The target is a WXG100 family type VII secretion target from Nocardia.

Target sequence: MAQSFNLDGGKLDEFIRQMNDLHTTIDGHVQTARATAGELAHHLQGGAGDALQATFERFLDAAKLMNDSLLQNADNLQDVNKKYGHVEMDQLHHLKEVDSLLNM

Starting minibinder: MSAAELLELLIKNGIKQMKLAKEQQREGLALLPKMMNPKPGPSEEDIKEMNELTDKFEKKDLALIKERDKIVEELEKALEEEEEEEEEDEDDN

Modelled complex:
């Protein structure tokens, strides 16, 4: 059991899973926030409602693009793991820095 | 750089992206209730604050994406070169 620190095996898979989970969570938040912002914008008069909605949609679009990038990052790591196997994965456990970074 | 070093850089980039996304969710979503107050509604300063926050995160996100794309390109090349030298690694998966 002293081998619980297989960084390139278990930790990489867990990191990919965390990225996918975060993506799903943020996607739900963006969908909900967009609907809520649209609903509440109707309670503001004229141009103020339009400005609010435009501002929130810009923010939420940026959040969606960032979230799409998270998914792409997870897919890139998954592709490396699938296509190229473990060519260099064992070397990752030599790097204390990686273990620290994965402790989010 | 070796493939292992490039993979480490890609993981570090992914960690930075996750941290940035979590930070953006916390800061951006914290502003939504203030901005959505129907009376008196958002001020011009509130709208400016949201736009500045959006600008900040877009800039940071773009920088991480550019870094990632460079790392991915180099990593794919390095892995192809190492695969050609070893020839059998695909079968070990």
């Amino acid at each position: 059991m002293a081998q619980s620190f297989n960084l390139d095996g278990g930790k990489l898979d867990e990191f990919i899973r965390q990225m996918n989970d975060l993506h799903t969570t943020i996607d739900g938040h963006v969908q909900t926030a967009r609907a809520t912002a649209g609903e509440l914008a109707h309670h503001l008069q004229g141009g103020a409602g339009d400005a609010l909605q435009a501002t929130f949609e810009r923010f939420l679009d940026a959040a969606k693009l960032m979230n799409d990038s998270l998914l792409q990052n997870a897919d890139n790591l998954q592709d490396v793991n699938k296509k190229y196997g473990h060519v260099e994965m064992d070397q990752l456990h030599h790097l204390k820095e990686v273990d620290s970074l994965l402790n989010m | 750089m070796s493939a292992a070093e490039l993979l480490e850089l890609l993981i570090k980039n992914g960690i930075k992206q996750m941290k940035l996304a979590k930070e953006q969710q916390r800061e951006g979503l914290a502003l939504l209730p203030k901005m959505m107050n129907p009376k008196p509604g958002p001020s011009e300063e509130d709208i400016k604050e949201m736009n500045e926050l959006t600008d900040k995160f877009e800039k940071k996100d773009l920088a991480l994406i550019k870094e990632r794309d460079k790392i991915v390109e180099e990593l794919e090349k390095a892995l192809e070169e190492e695969e050609e030298e070893e020839e059998e690694d695909e079968d070990d998966n």

All structures and binding outcomes here come from prediction rather than measurement.

## Step 1: G14W, Q24V, D61Y

In the starting binder, Gly14 grazes target Phe15, Met19 and Asn73, Gln24 lies against Phe59, Ala63 and Met66, and Asp61 also meets Met66. According to the model, G14W, Q24V and D61Y together likely diminish binding severely.

Trp14 reaches target Ala74 and Leu77, and Tyr61 hydrogen-bonds to Ser69, but Val24 loses Met66. The added bulk may crowd neighbouring side chains off the target. The starting design remains the incumbent, the best so far.

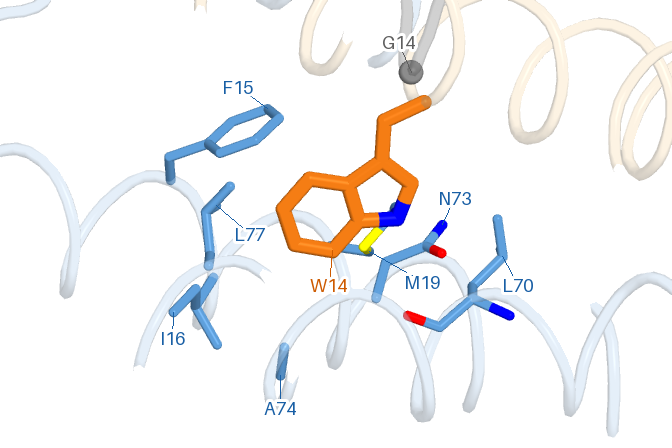
G14W near target Phe15, Met19 and Leu77, with the old side chain gray, the new one orange and target residues blue. Here and below, any dashes link polar atoms that lie close in one sampled model; the text goes by what most predictions agree on, which may be fewer bonds.

## Step 2: A4S, R68K

Binder Ala4 rests on target Gln91, while Arg68 hydrogen-bonds to Ser69 and Asn73. Placed in the incumbent, A4S and R68K leave predicted binding about where it was.

Lys68 bonds to target Gln72 instead. Binder Gln17 and Asn13 take over the bonds to Ser69 and Asn73, which may compensate. Neither mutation is kept.

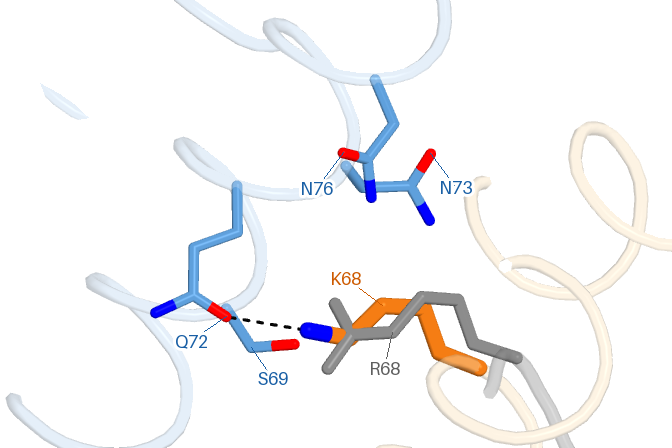
R68K beside target Ser69, Gln72 and Asn73.

## Step 3: A4M, E82F

Binder Ala4 touches target Gln91, and Glu82 has no steady partner. The pair modelled here is A4M and E82F, and it appears to leave binding unaffected.

Met4 finds target Leu92 and Phe82 finds Val87. These nonpolar contacts are perhaps too peripheral to matter, and the incumbent stands.

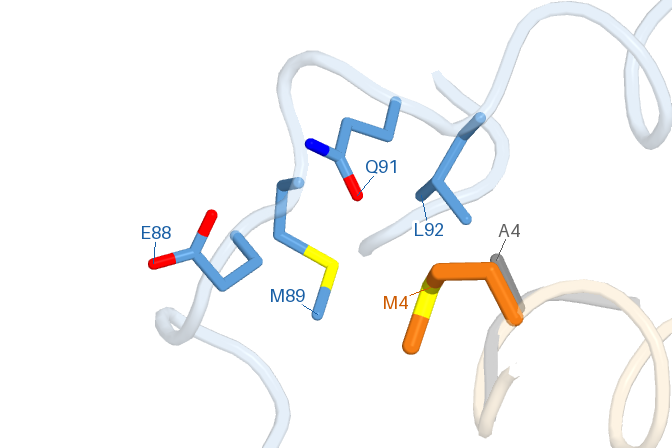
A4M near target Gln91 and Leu92.

## Step 4: Q17M, R68H

Binder Gln17 sits against target Leu70, and Arg68 engages Ser69, Gln72 and Asn73. With Q17M and R68H, predicted binding goes up.

Met17 spreads across target Met66, Ser69, Leu70 and Asn73. His68 stays against Gln72 and Asn73 and hydrogen-bonds to Asn76, while binder Asn13 and the Leu10 backbone gain bonds to Asn73. Flexible methionine plausibly suits the partly nonpolar patch, and compact histidine the cluster of amides, though their contributions cannot be separated. Both are carried forward.

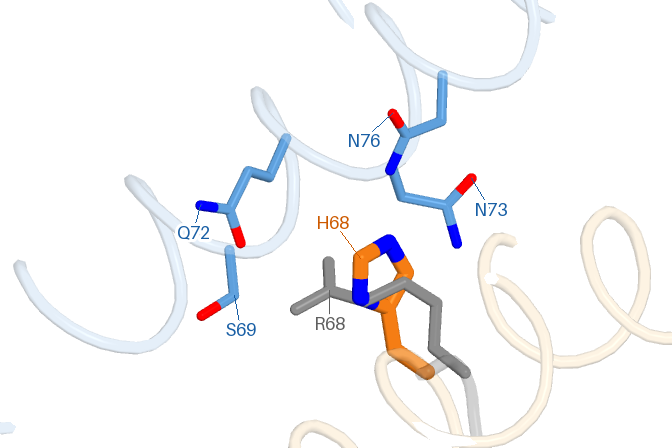
R68H beside target Gln72, Asn73 and Asn76.

## Step 5: Q24M, N51D

Binder Gln24 now contacts target Phe59 and Ala63, and Asn51 hydrogen-bonds to Arg58. As a result of Q24M and N51D, computed affinity decreases.

Met24 adds target Ala62 and Met66, and Asp51 forms a salt bridge with Arg58. However, binder Met17 loses Met66 and Gln25 loses Ile26, so the new packing may come at the expense of the old. The pair is dropped.

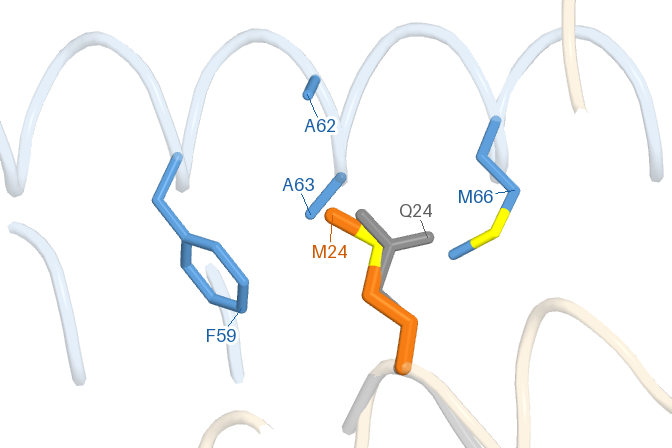
Q24M among target Phe59, Ala62, Ala63 and Met66.

## Step 6: I15A, I47H, E86A

Binder Ile15 meets target Phe15, Ile47 meets Ala51, and Glu86 makes no lasting contact. Once I15A, I47H and E86A are in the sequence, affinity is expected to be higher.

Ala15 still touches target Phe15, His47 keeps Ala51 and hydrogen-bonds to Thr55, and Ala86 remains free. Binder Met35 and Met36 gain contacts with Thr55 and Phe56, respectively. A polar partner for the threonine may help, but no mutation is tested alone. All three enter the incumbent.

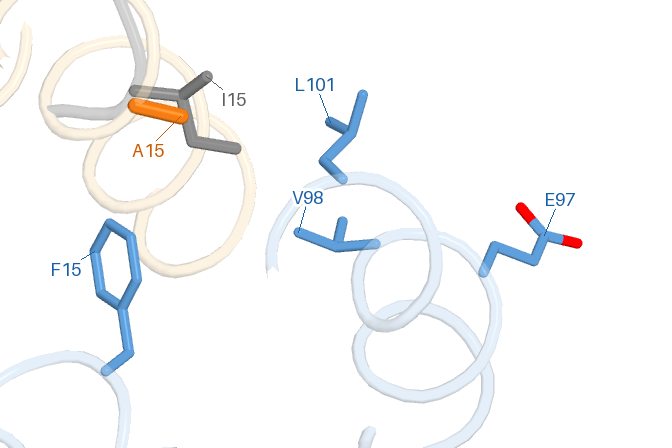
I15A near target Phe15, Val98 and Leu101.

## Step 7: L20V, A21N, Q25M

Binder Leu20 and Ala21 skim target Met66, while Gln25 leans on Ile26 and hydrogen-bonds to His29. By the model's account, L20V, A21N and Q25M likely have no net effect on binding.

Val20 and Asn21 close on target Met66, and Asn21 bonds to Asn67. Met25 exchanges the His29 bond for packing. Gains and losses may cancel, and nothing is kept.

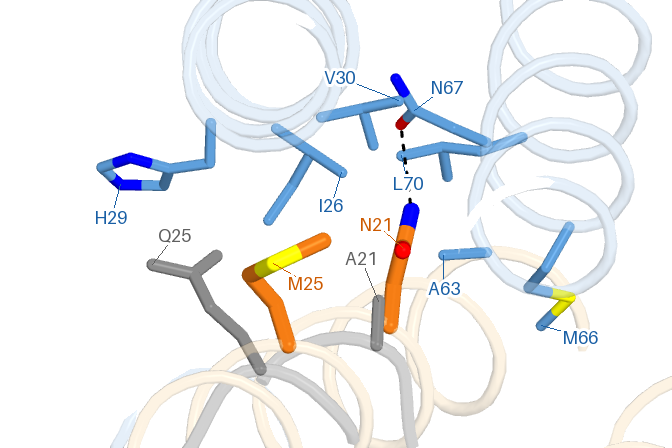
Q25M and A21N near target Ile26, His29, Met66 and Asn67.

## Step 8: Q25M, N51D, L79I

Binder Gln25 and Asn51 hydrogen-bond to target His29 and Arg58, respectively, and Leu79 rests on Val80. Introduced into the incumbent, Q25M, N51D and L79I leave modelled binding much as it was.

Met25 spans target Ile26, His29 and Val30, Asp51 pairs with Arg58, and Ile79 moves to Tyr84. The set is not adopted, but tolerance of Asp51 here hints that Q24M was the liability in step 5.

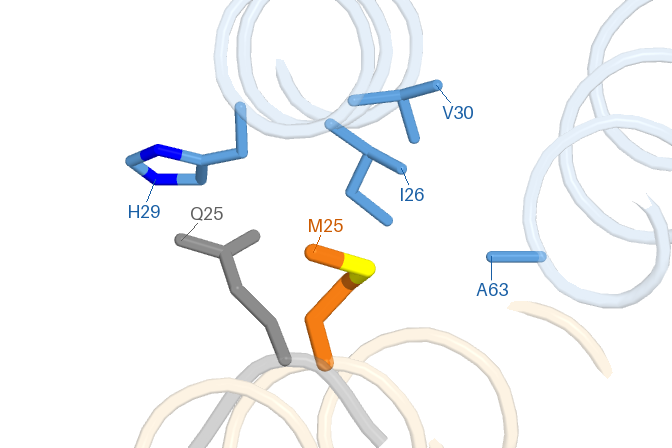
Q25M against target Ile26, His29 and Val30.

## Step 9: L10T, H47S, H68I

Binder Leu10 lies against target Asn73, Asn76 and Leu77, while His47 bonds to Thr55 and His68 to Asn76. The combination modelled is L10T, H47S and H68I, and it appears to impair binding greatly.

No reliable bound arrangement emerges, so new contacts cannot be assigned. Shrinking a nonpolar anchor while replacing both bonding histidines probably removes too much at once. The incumbent is unchanged.

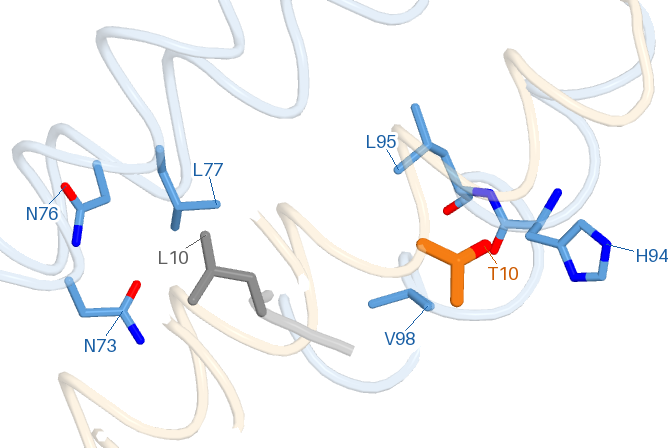
L10T, laid onto the earlier design's pose, near target Asn73, Asn76 and Leu77.

## Step 10: Q25M, E58L

Binder Gln25 engages target Ile26 and His29, and binder Glu58 forms a salt bridge with target Arg58. With Q25M and E58L, predicted binding stays put.

Met25 again reaches target Val30, and Leu58 settles on Ala62. The lost bridge may be dispensable because binder Asp55 also pairs with Arg58. Neither mutation is retained.

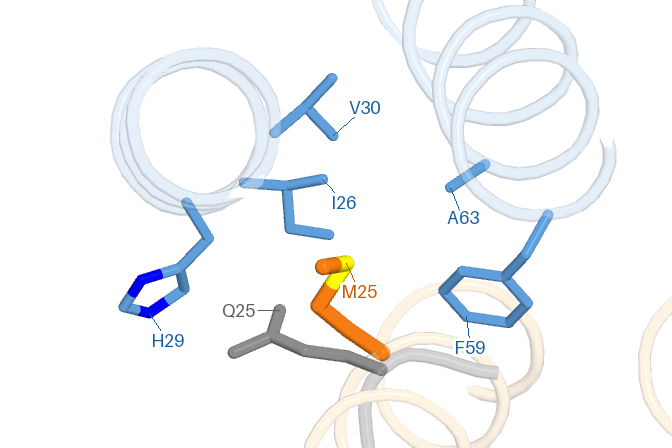
Q25M beside target Ile26, His29, Val30 and Phe59.

## Step 11: E8Q, Q24M

Binder Glu8 hydrogen-bonds to target His94, and Gln24 contacts Phe59 and Ala63. As a result of E8Q and Q24M, computed affinity decreases sharply.

The binder shifts, putting Gln8 on target Leu52 and Met24 among Phe15, Gln18, Met19 and Leu22. Methionine here may make a competing placement attractive, although it stayed at the original site in step 5. The variant is discarded.

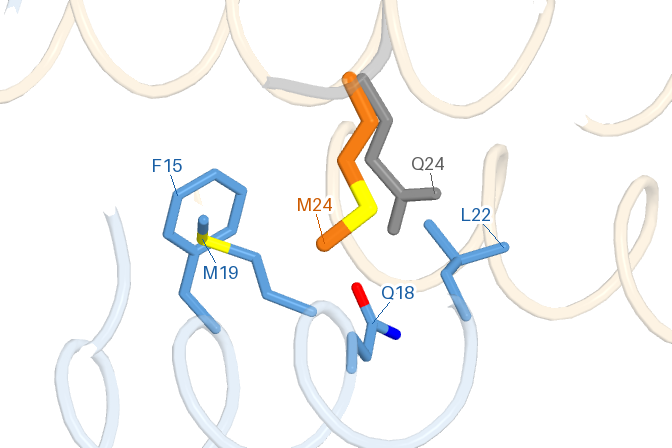
Q24M near target Phe15, Met19 and Leu22, with the old binder laid onto the new pose.

## Step 12: L7W, I11M, T54E

Binder Leu7 touches target Val80, Ile11 nestles among Leu12, Phe15 and Leu77, and Thr54 meets Arg58 and Phe59. Once L7W, I11M and T54E are present, affinity is predicted to be far lower.

The pose shifts. Trp7 reaches the target's own Leu7, Met11 only brushes Leu12 and Phe15, and Glu54 bridges to Arg58 but leaves Phe59. The new ion pair seems a poor return for disturbed nonpolar packing, and the incumbent stays.

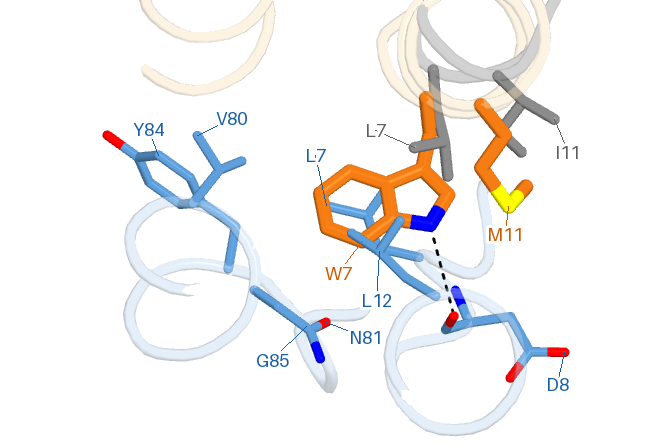
L7W and I11M near target Leu7, Leu12 and Val80, with the old binder laid onto the new pose.

## Step 13: I11L, H47R, N51W

Binder Ile11 contacts target Leu12, Phe15 and Leu77, His47 bonds to Thr55, and Asn51 to Arg58. The model indicates that I11L, H47R and N51W likely diminish binding by a wide margin.

Leu11 loses target Leu12 and Arg47 loses the Thr55 bond. Trp51 bonds to Thr55 but merely lies against Arg58. Altered shape at position 11, or added charge and bulk near Arg58, could be responsible. All are rejected.

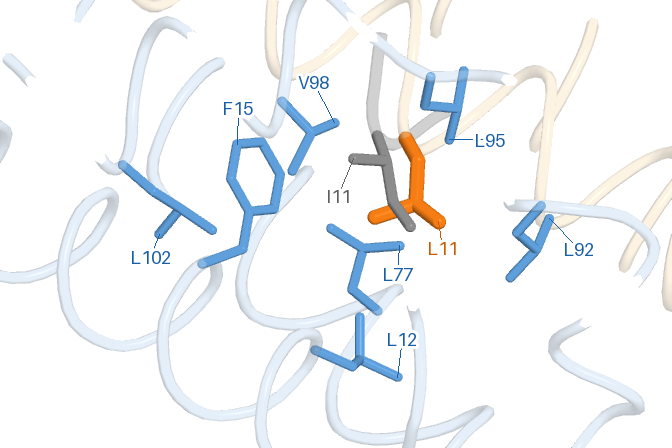
I11L among target Leu12, Phe15 and Leu77.

## Step 14: L32N, I65T, H68G

Binder Leu32 covers target Phe56, Ile65 meets Leu65 and Ser69, and His68 engages Gln72, Asn73 and Asn76. In the incumbent, L32N, I65T and H68G shift predicted binding very unfavorably.

The binder docks differently, with Asn32 on target Leu77, Thr65 on Thr25 and Gly68 just reaching His29. Weakening contacts on both helices probably undermines the original placement. None is carried forward.

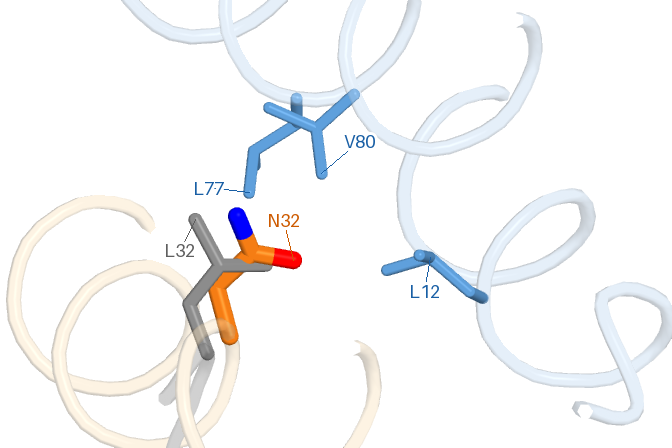
L32N near target Leu12, Leu77 and Val80, with the old binder laid onto the new pose.

## Step 15: A21P, E83D

Binder Ala21 grazes target Ile26 and Met66, and Glu83 has no stable partner. Here A21P and E83D are modelled, and they appear to impair binding.

Pro21 presses on target Ile26 and Asp83 bonds to Tyr84, but binder Leu7 loses Val80 and Leu10 loses Asn73. Proline, which lacks a backbone amide hydrogen, may distort the first helix at this point. The incumbent stands.

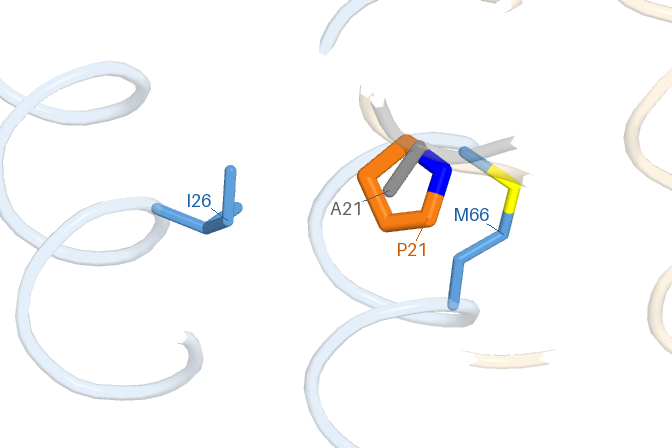
A21P beside target Ile26 and Met66.

## Step 16: L20E, Q24R, L32S

Binder Leu20 skims target Met66, Gln24 meets Phe59 and Ala63, and Leu32 rests on Phe56. With L20E, Q24R and L32S, modelled binding goes down steeply.

In a different pose, Glu20 has no steady contact, Arg24 lies on target Phe15 and Ser32 brushes Leu77. Charged and small polar groups presumably suit the original nonpolar surface badly. The set is dropped.

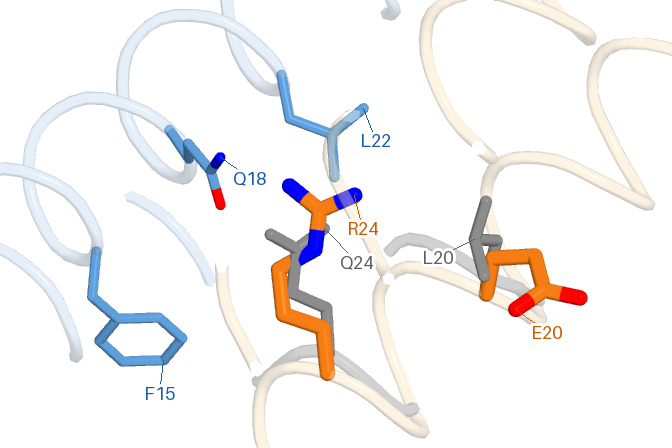
Q24R and L20E with target Phe15, Gln18 and Leu22, the old binder laid onto the new pose.

## Step 17: Q25M, M50L

Binder Gln25 contacts target Ile26 and His29, and Met50 spans Thr55, Phe56 and Phe59. After Q25M and M50L, computed affinity holds.

Met25 adds target Val30, and Leu50 keeps methionine's partners, suggesting that either nonpolar side chain serves there. The incumbent is retained.

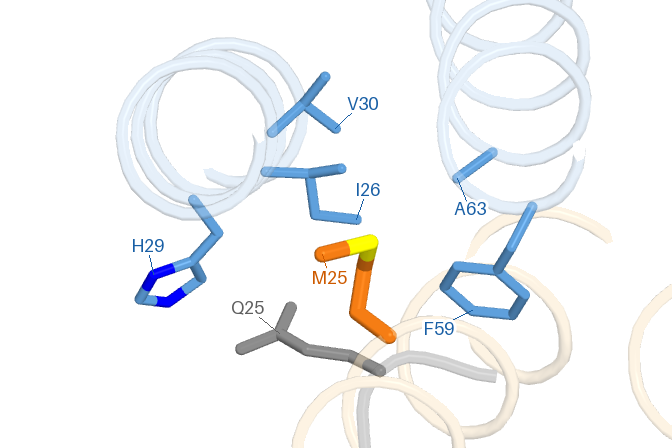
Q25M near target Ile26, His29 and Val30.

## Step 18: E5H, E8D, G28P

Binder Glu5 has no regular partner, Glu8 bonds to target His94, and Gly28 scarcely reaches Phe59. With E5H, E8D and G28P in the sequence, affinity is expected to be about unchanged.

His5 stays free, Asp8 moves to target Val98, and Pro28 meets Phe59. That packing may offset proline's usual cost in a helix. The mutations are not kept.

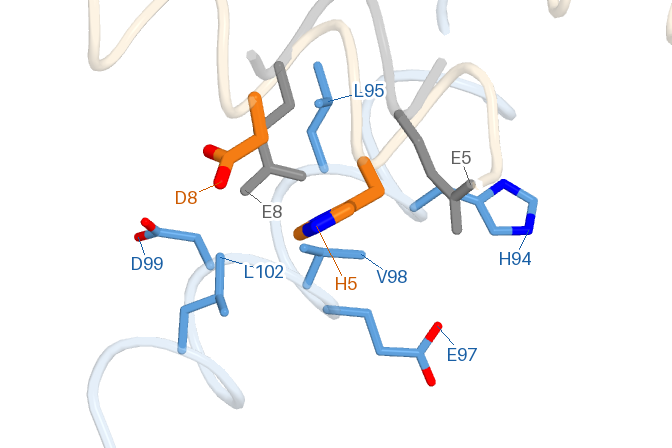
E8D and E5H with target His94 and Val98.

## Step 19: A15W, D55Y

Binder Ala15 touches target Phe15, and Asp55 forms a salt bridge with Arg58. From the model, A15W and D55Y likely diminish binding.

Trp15 adds target Leu101, but Tyr55 hardly touches Arg58, and binder Asn51 loses its bond to that arginine too. The polar losses may outweigh the extra packing, and the pair is rejected.

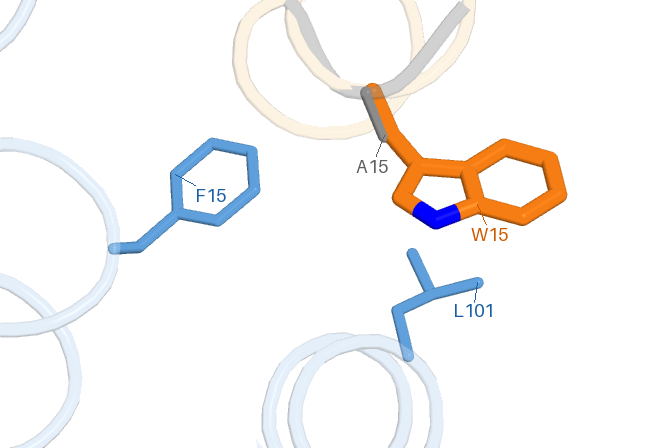
A15W beside target Phe15 and Leu101.

## What the target wants

The best design is the incumbent from step 6. It carries I15A, Q17M, I47H, R68H and E86A, and is predicted to bind better than the start, through a confidently modelled interface.

Final sequence: MSAAELLELLIKNGAKMMKLAKEQQREGLALLPKMMNPKPGPSEEDHKEMNELTDKFEKKDLALIKEHDKIVEELEKALEEEEEEAEEDEDDN

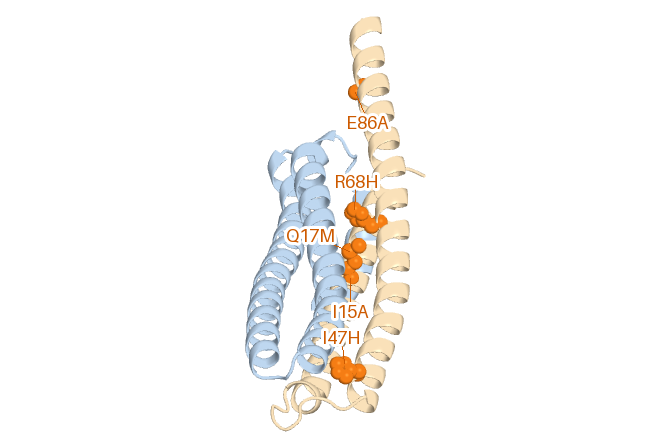
The final complex, with the target pale blue, the binder pale orange and side chains that differ from the start as orange spheres.

The predictions favor two helices presenting a long nonpolar face. At one end, binder Leu7, Leu10, Ile11 and Met18 cover target Leu12, Phe15, Met19, Leu77 and Val80, and alanine suffices at position 15. In the middle, binder Met17 lies across target Met66 and Leu70. At the other end, binder Leu32, Met35, Met36 and a methionine or leucine at 50 gather around target Phe56.

They also favor polar partners along that face: binder His68 for target Asn76, His47 for Thr55, and Asn51 and Asp55 for Arg58. Binder positions 4, 25 and 58 appear permissive, accepting nonpolar replacements without a net gain.

The predictions disfavor replacing binder Gln24, whether with valine, methionine or arginine, as well as putting small polar residues at 10 or 32, reshaping Ile11, or removing the hydrogen-bonding side chain at 68. Large aromatics at 14, 51, 55 or 61 and proline at 21 also accompany losses. Because mutations always came in groups, these preferences are inferences, but they repeatedly suggest that preserving the existing fit matters more than adding contacts.